Our target is a DUF3870 domain-containing protein from Eubacteriales, possibly just one domain of it. The site is a face of beta strands, bordered by loops and helices.

Here is the target sequence: MGYLEKNDYVLVSGFAQTPKGTPLNEMYKHIGVQLLVDRKSNRIIKSDFSVISSLTKEVLQDLVQGYCIDEPFGNLENKIKKHMSIPSLGAVLQAIKSAIDRYKDTFKVL

And here is our starting design, a 78-residue minibinder: SNLSASDKEYLKGMKGYAKSIMDNKKLMKLIYKVFEEDPELYKEYKDVEEKIKNGEGDELALYEALVNIFFEALRKLQ

Predicted complex (target, then binder):
């Protein structure tokens, strides 16, 4: 992929369990997120979500694109909550937070 | 060789994600249809799966590869 060769982009993943006892938990016991992050700017360039609905995925991708990881996570969380009401949104937010934390622990330079 | 606490948590997450997909027989049937159309992806999957089963190689790297394979396969289903 040209992204990794041309820029200082890195890929991180994040995961969260879906709430047990829901129809979604039977299909997706874990939600997965991938974030492509630019180390120079600490911004999310692209993302992918392990959700069935293409519309849900596209909206999530649009909402997270460009987010600067230096900002408080609450800013991103509030933005997503303002524009979405979907099953297991809490699990999606946890997965995003997990990926951001992985980036901070592994790739972010102070 | 020893994994940090952060790496251990990451590995646990990847294992949980991969297991949730592999235990879903209906989903795996669909993923195998993707593999029929993409022999290079299937070869990568089988190689990674075999190494994990045999305890060969870097477990963190192998599960990263497995997760990436599943993300790609699921993307092709959409």
């Amino acid at each position: 992929m040209g992204y990794l060769e041309k820029n200082d982009y890195v890929l991180v993943s994040g995961f969260a369990q879906t709430p047990k006892g829901t129809p979604l938990n039977e299909m997706y016991k874990h939600i997965g997120v991938q974030l492509l992050v630019d180390r120079k700017s600490n911004r999310i360039i692209k993302s992918d979500f392990s959700v069935i609905s293409s519309l849900t995925k596209e909206v999530l991708q649009d909402l997270v694109q460009g987010y600067c990881i230096d900002e408080p996570f609450g800013n991103l969380e509030n933005k997503i909550k303002k524009h979405m009401s979907i099953p297991s949104l809490g699990a999606v937010l946890q997965a995003i937070k997990s990926a951001i934390d992985r980036y901070k622990d592994t790739f972010k330079v102070l | 060789s020893n994994l940090s606490a952060s790496d251990k948590e990451y590995l646990k997450g990847m294992k949980g994600y991969a297991k949730s997909i592999m235990d879903n027989k209906k989903l795996m049937k669909l993923i195998y249809k993707v593999f029929e159309e993409d022999p290079e992806l299937y070869k990568e999957y089988k190689d990674v799966e075999e190494k994990i089963k045999n305890g060969e190689g870097d477990e963190l790297a192998l599960y990263e590869a497995l997760v990436n394979i599943f993300f790609e396969a699921l993307r092709k289903l959409q």

The binder meets the site with its first and fourth helices. Those contact the target's Phe15, Gly32 and Gln34 on the strands, and Arg102 and Asp105 on a neighbouring helix. Every structure and binding change we discuss is computed, and none is measured. Each trial mutates the template, our best design up to that point.

We begin with glutamate in place of the binder's Asp7, which forms a salt bridge with the target's Arg102. The predicted interaction loses strength against the template, so Asp7 stays. The variant has no reliable docked position. Since the charge is the same, the extra length may be what spoils the pairing.

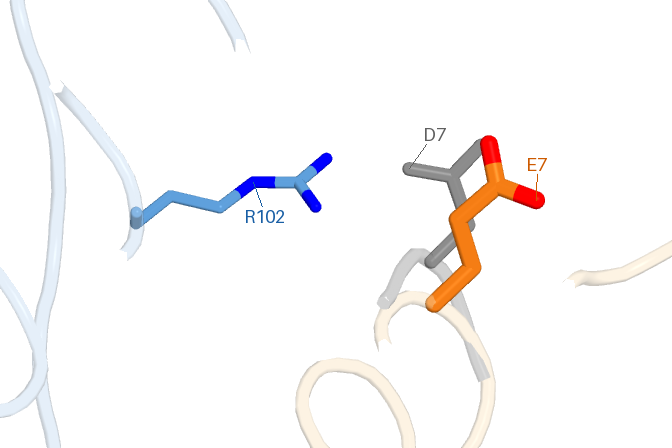
Glutamate in place of Asp7 near the target's Arg102, with the old side chain gray, the new one orange and target residues blue. Here and below, any dashes link polar atoms that lie close in one sampled model; a bond that most other predictions lack is treated as absent in the text.

Next comes tyrosine in place of Leu60, a fourth-helix residue that only grazes the target's Arg102. The prediction is weakened binding, and we keep leucine. The model cannot place this variant with confidence; perhaps the ring is too bulky here.

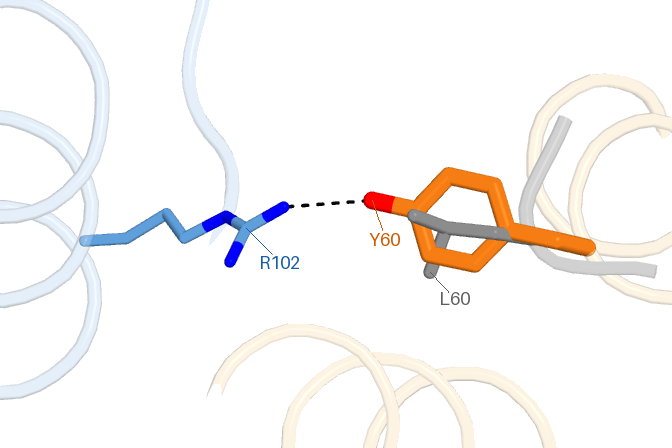
Tyrosine in place of Leu60, with the target's Arg102.

Now we put phenylalanine in place of Tyr17, on the first helix, where it lies against the target's Phe15, His30, Gly32 and Ser50. For this variant, predicted binding improves greatly, and it becomes the template. The new ring contacts the target's Phe15, Ile31, Gly32 and Ser50. Elsewhere, the binder's Ser6 gains a hydrogen bond to the target's Arg102, and its Leu74 reaches the target's Ser50. Burying a hydroxyl without a partner is costly, which may explain why the plain ring does better.

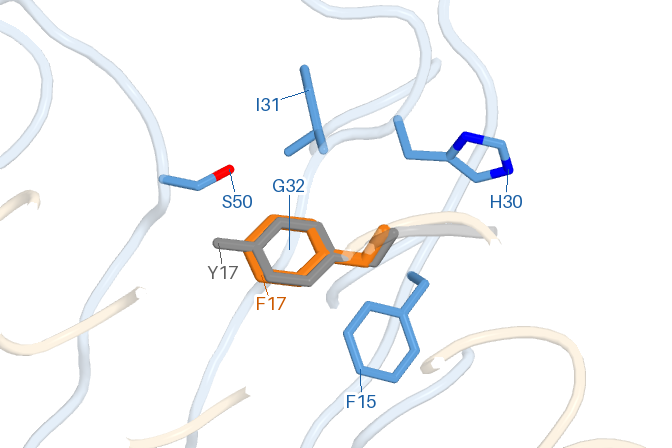
Phenylalanine in place of Tyr17, with the target's Phe15, His30, Ile31, Gly32 and Ser50.

A turn back along that helix, we try threonine in place of Met14, which rests on the target's Phe15. The computed outcome is a loss of binding, so methionine remains. Threonine still touches Phe15, but hydrogen bonds disappear from the binder's Ser6 to the target's Arg102, and from its Tyr10 to the target's Ser13 backbone. Threonine branches close to the backbone and may unsettle the helix.

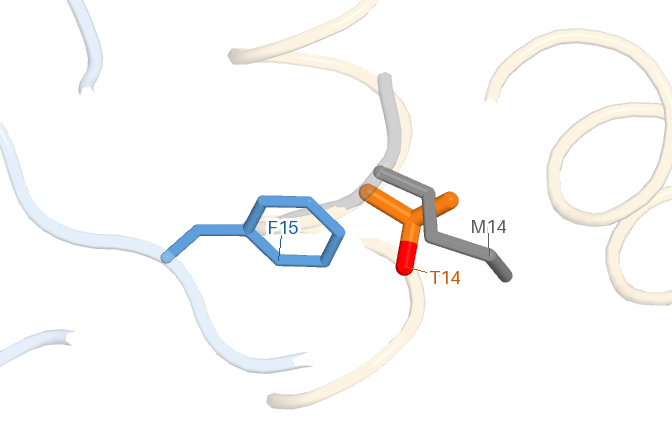
Threonine in place of Met14, with the target's Phe15.

The next trial combines lysine in place of Ser6 with arginine in place of Leu74. The serine hydrogen-bonds to the target's Arg102 and Asp105, and the leucine sits against its Ser50. Adding the pair is expected to make binding tighter, and both mutations enter the template. Lys6 forms a salt bridge with Asp105, while Arg74 hydrogen-bonds to the Ser50 backbone. The binder's Glu64 also pairs with the target's Arg102, though its Gln78 loses hydrogen bonds to the backbone of the target's Val51 and Ile52. Better charge matching may be responsible, but we cannot credit either mutation alone.

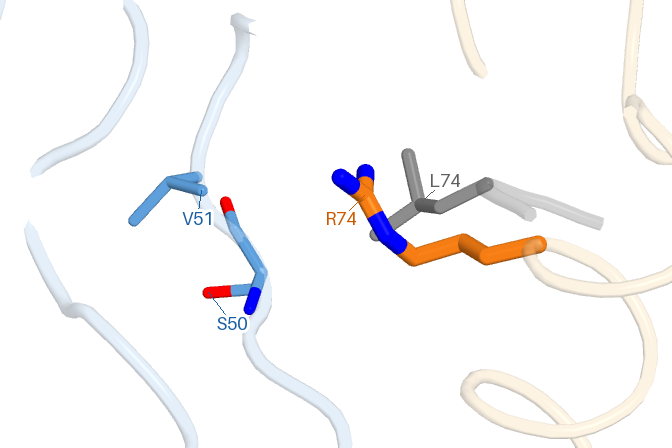
Arginine in place of Leu74, with the target's Ser50 and Val51.

On the fourth helix, we put leucine in place of Asn68, which hydrogen-bonds to the target's Gln34. Predicted binding goes sharply down, and asparagine stays. Leucine contacts the target's Leu11 but cannot make the hydrogen bond, probably leaving Gln34 short of a polar partner.

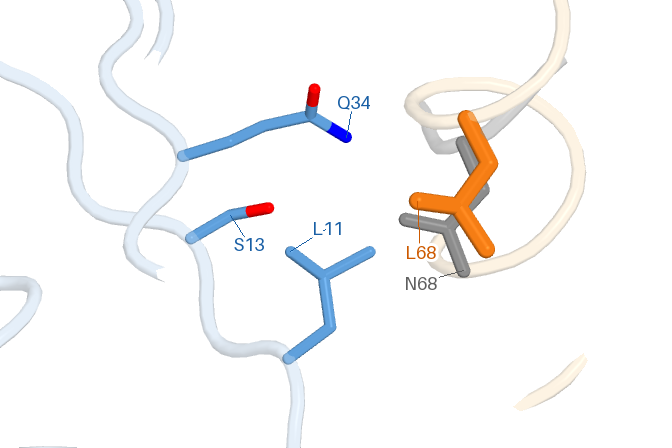
Leucine in place of Asn68, with the target's Leu11, Ser13 and Gln34.

We then pair leucine in place of Phe17 with isoleucine in place of Leu60. The ring covers the target's Phe15, His30 through Gly32, and Ser50, while Leu60 skims its Arg102. The modelled interaction loses much of the template's strength, and neither mutation is kept. Leu17 touches only Gly32, and Ile60 still just skims Arg102. The binder's Met14 shifts from the target's Phe15 to Ser13, its Val67 loses Phe15, and its Tyr10 no longer leans on Ser13. Removing the ring may loosen the whole patch, though isoleucine could contribute.

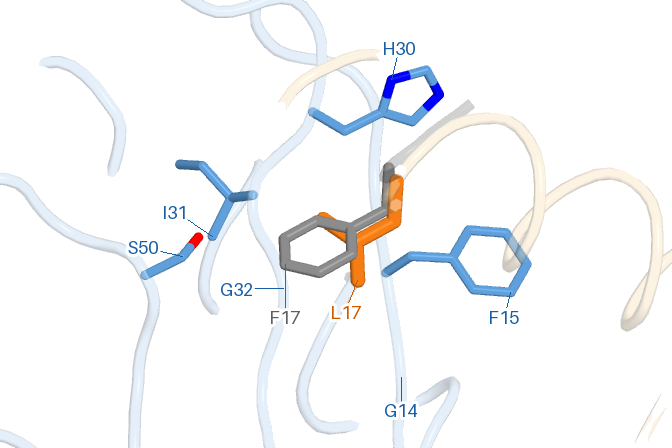
Leucine in place of Phe17, with the target's Phe15, His30, Ile31, Gly32 and Ser50.

Consider leucine in place of Phe71, whose ring extends from the fourth helix over the target's Gly32, Val33, Gln34 and Asp48. The prediction is greatly weakened binding, so the template stands. No dependable complex emerges. Glycine has no side chain, so Gly32 likely leaves a flat surface that a ring covers better than leucine does.

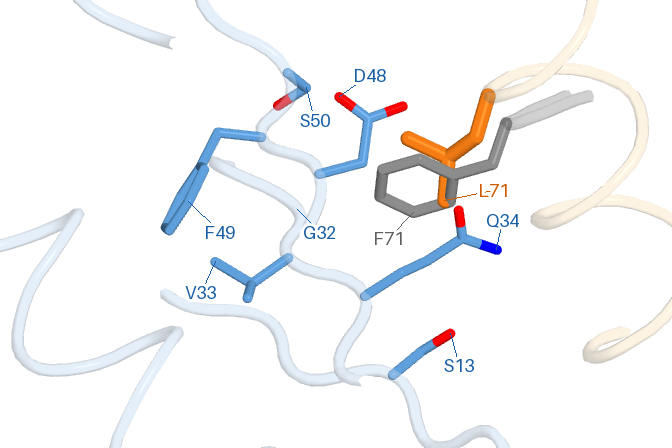
Leucine in place of Phe71, with the target's Gly32, Val33, Gln34 and Asp48.

Now take glutamine in place of Asp7 together with tyrosine in place of Gln78. The aspartate pairs with the target's Arg102, and Gln78, at the binder's tip, brushes the target's Ser54 and Lys57. Predicted binding deteriorates, and we discard both. Gln7 hardly reaches Arg102, Tyr78 finds no lasting partner, and the binder's Arg74 loses its hydrogen bond to the target's Ser50. The missing salt bridge is a plausible cause, but the effects are not separated.

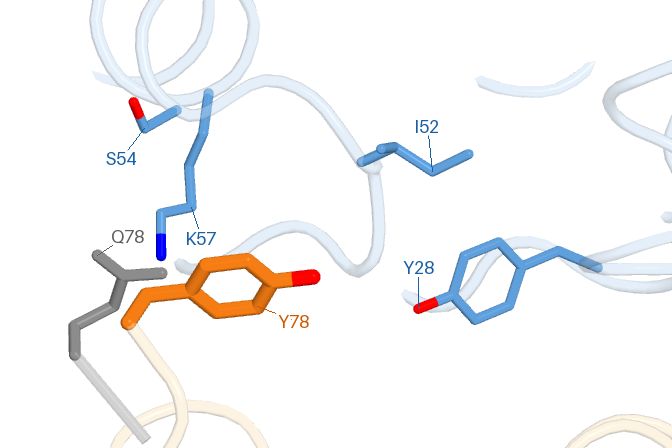
Tyrosine in place of Gln78, with the target's Tyr28, Ile52, Ser54 and Lys57.

Back on the first helix, we try glutamine in place of Gly13, which makes only glancing contact with the target's Phe15. The computed outcome is no real change, so glycine stays. Glutamine does settle against Phe15, but that extra contact apparently adds little.

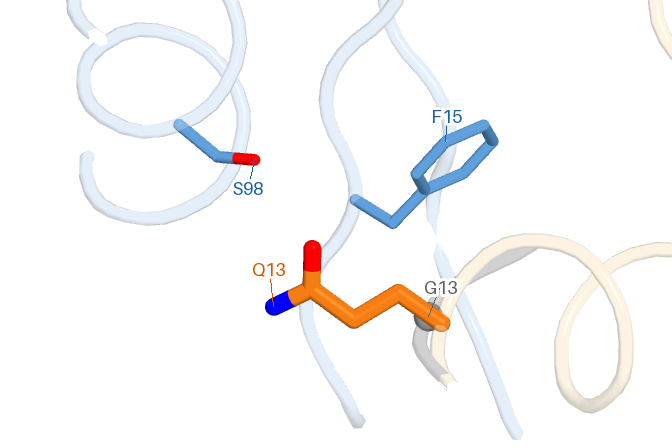
Glutamine in place of Gly13, with the target's Phe15 and Ser98.

What about tyrosine in place of Phe71, over the target's Gly32 through Gln34 and Asp48? Adding that hydroxyl is expected to make binding far weaker, and we keep phenylalanine. The binder's placement becomes uncertain. The hydroxyl may lack room, or be buried without a partner.

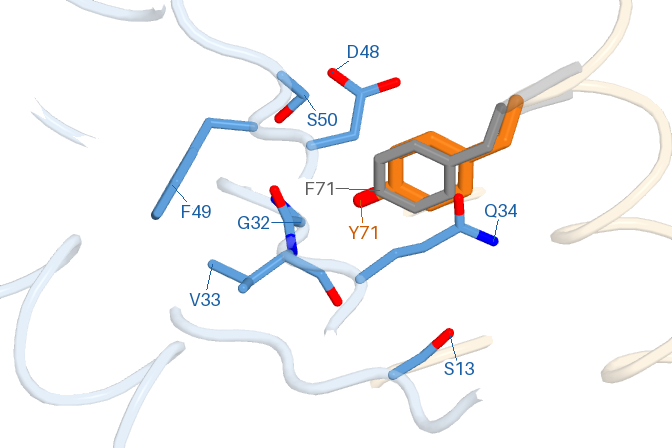
Tyrosine in place of Phe71, with the target's Gly32, Val33, Gln34 and Asp48.

Next is glutamine in place of Arg74, which lies against the target's Ser50 and hydrogen-bonds to its backbone. Predicted binding stays flat, and arginine remains. Glutamine only brushes the target's Ser50 and Val51, suggesting that the arginine's contacts contribute little.

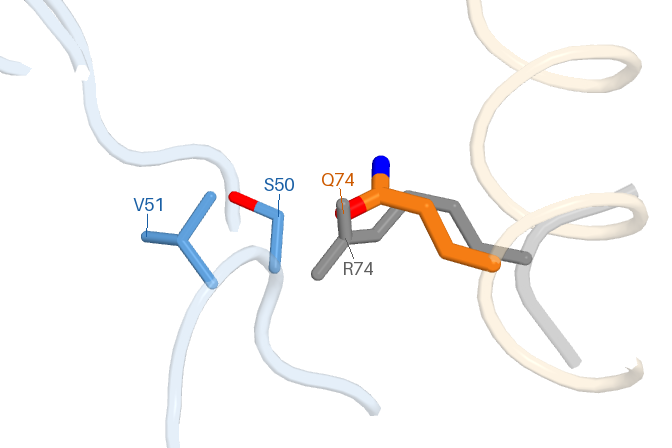
Glutamine in place of Arg74, with the target's Ser50 and Val51.

We return to the ring over the target's Gly32 through Gln34, with threonine in place of Phe71. The modelled interaction loses a great deal of strength, and the mutation is dropped. There is no trustworthy structure to inspect, but a small polar residue would presumably leave this surface uncovered.

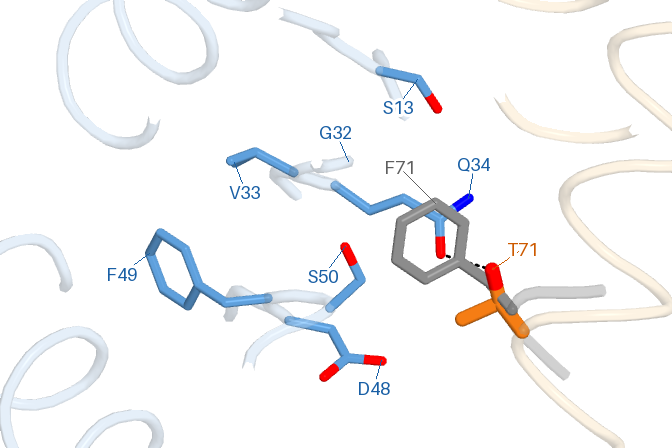
Threonine in place of Phe71, with the target's Gly32, Val33, Gln34 and Asp48.

Isoleucine in place of Phe71 offers those same target residues a branched, nonpolar side chain. The prediction is severely weakened binding, so Phe71 stays. Again the model settles on no convincing arrangement. With leucine faring similarly, hydrophobicity alone seems insufficient, and the ring's shape appears to matter.

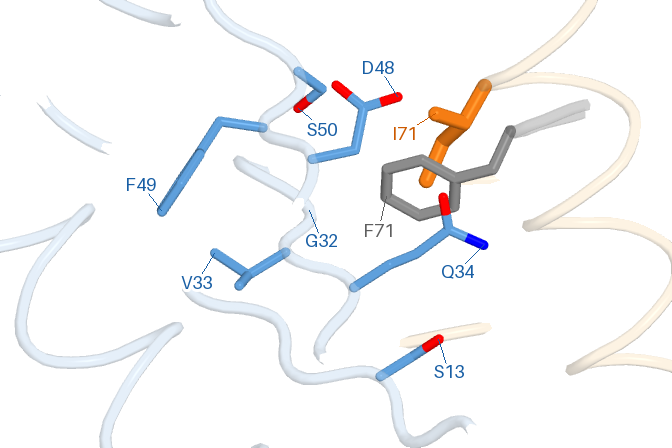
Isoleucine in place of Phe71, with the target's Gly32, Val33, Gln34 and Asp48.

Now we try alanine in place of Met14, beside the target's Phe15. For this variant, predicted binding improves, and we have a new template. Alanine still touches Phe15, so the contacts do not explain the gain. It may suit the helix better than threonine while needing less room than methionine.

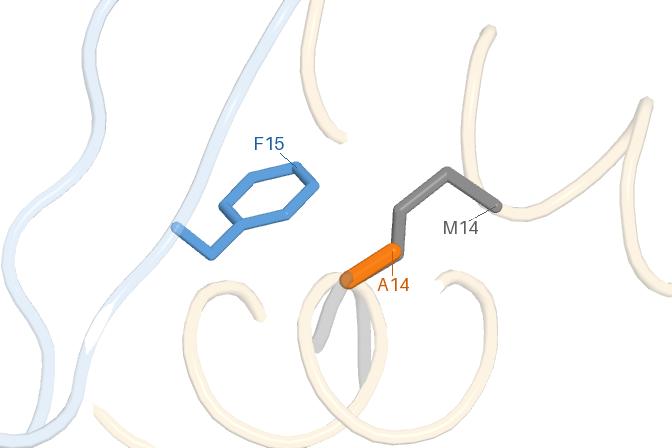
Alanine in place of Met14, with the target's Phe15.

We next combine serine in place of Lys6, which pairs with the target's Asp105, and glutamine in place of Met22, a first-helix residue with no consistent target contact. The computed outcome is a loss of binding, and neither is adopted. Serine makes only a hydrogen bond to Asp105, and Gln22 finds no partner. The binder's Tyr10 loses its hydrogen bond to the target's Ser13, and its Glu64 loses the bridge to Arg102, although its Arg74 bonds to the target's Val51 backbone. The lost salt bridges may be responsible, but Gln22 could also affect the fold.

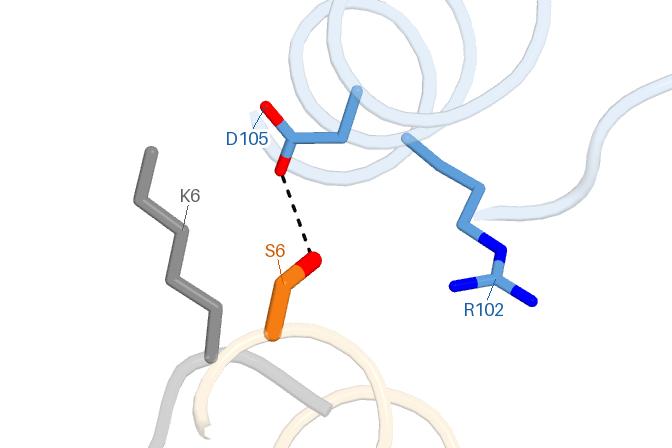
Serine in place of Lys6, with the target's Arg102 and Asp105.

Then comes arginine in place of Lys6, again facing the target's Asp105. This is expected to make binding no different, so lysine stays. Arginine bridges to the target's Asp101 as well as Asp105, yet either positive side chain seems to serve.

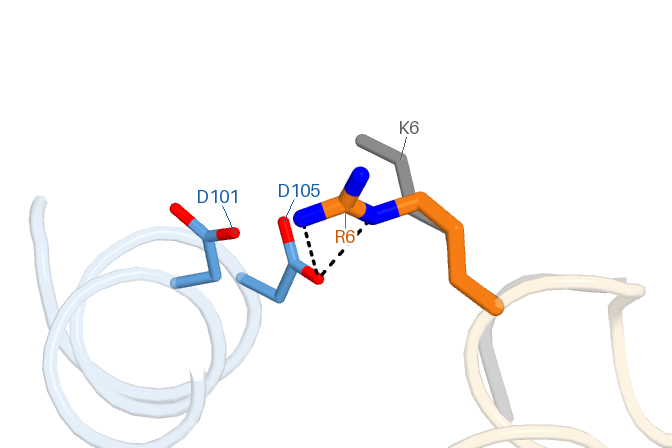
Arginine in place of Lys6, with the target's Asp101 and Asp105.

Here is leucine in place of Phe17 on its own, where the ring spans the target's Phe15, His30 through Gly32, and Ser50. Predicted binding goes down, and we retain phenylalanine. Leucine keeps Phe15, His30 and Gly32 but loses Ile31 and Ser50, while the binder's Arg74 gains a hydrogen bond to the target's Val51 backbone. Leucine probably covers too little surface. The drop is milder than when Ile60 accompanied it, though the template has also changed.

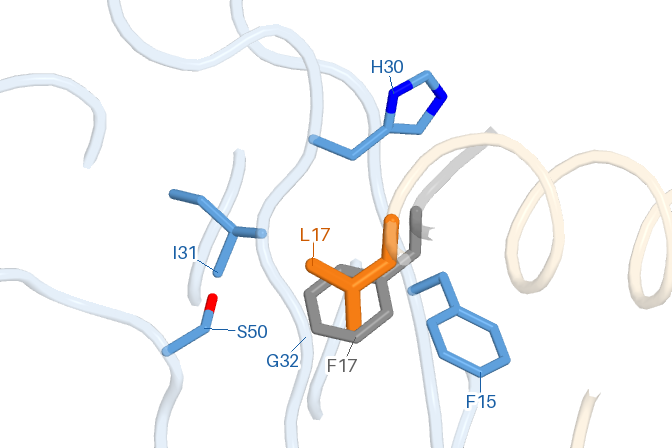
Leucine in place of Phe17, with the target's Phe15, His30, Ile31, Gly32 and Ser50.

We turn to alanine in place of Tyr10. This first-helix tyrosine lies against the target's Ser13, Phe15 and Arg102, and hydrogen-bonds to the Ser13 backbone. The predicted interaction is far weaker than the template's, so tyrosine stays. Alanine touches only Arg102, and a new hydrogen bond from the binder's Arg74 to the target's Val51 backbone does not compensate. Both ring and hydroxyl go at once, so either could matter.

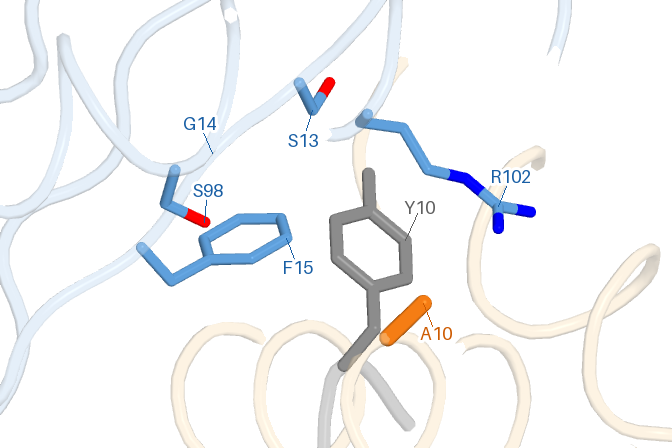
Alanine in place of Tyr10, with the target's Ser13, Phe15 and Arg102.

Our best design therefore carries Lys6, Ala14, Phe17 and Arg74. It is predicted to bind far better than the starting design, with a confidently modelled interface.

Here is its sequence: SNLSAKDKEYLKGAKGFAKSIMDNKKLMKLIYKVFEEDPELYKEYKDVEEKIKNGEGDELALYEALVNIFFEARRKLQ

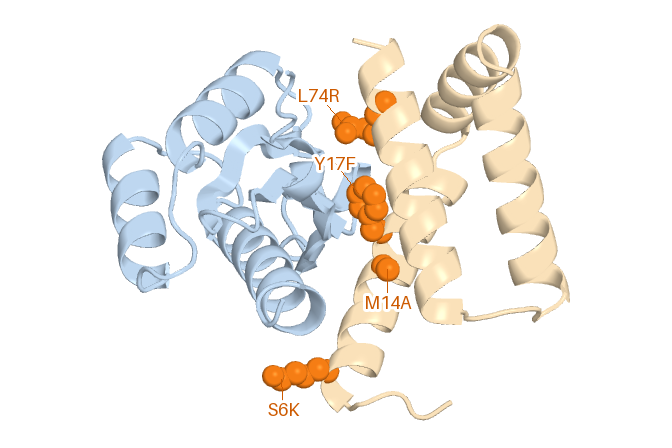
The final complex, with the target pale blue, the binder pale orange and side chains that differ from the start as orange spheres.

So what does this target want? The predictions favor aromatic rings across its strands: phenylalanine at binder positions 17 and 71, on the surface around the target's Gly32, and tyrosine at 10, bonded to the target's Ser13 backbone. They favor alanine at 14, beside the target's Phe15, and asparagine at 68 to partner the target's Gln34.

Among the charges, they favor aspartate at binder position 7 for the target's Arg102, and lysine or arginine at 6 for its Asp105. The binder's Glu64 and Arg75 pair with the target's Arg102 and Asp48, though neither is tested. Positions 13 and 74 both tolerate glutamine.

The predictions argue against tyrosine or leucine at 17, every replacement tried at 71, alanine at 10, leucine at 68, threonine at 14, tyrosine at 60 and a longer acid at 7. Above all, they favor keeping the rings that cover the strands, with a hydroxyl only where it has a partner.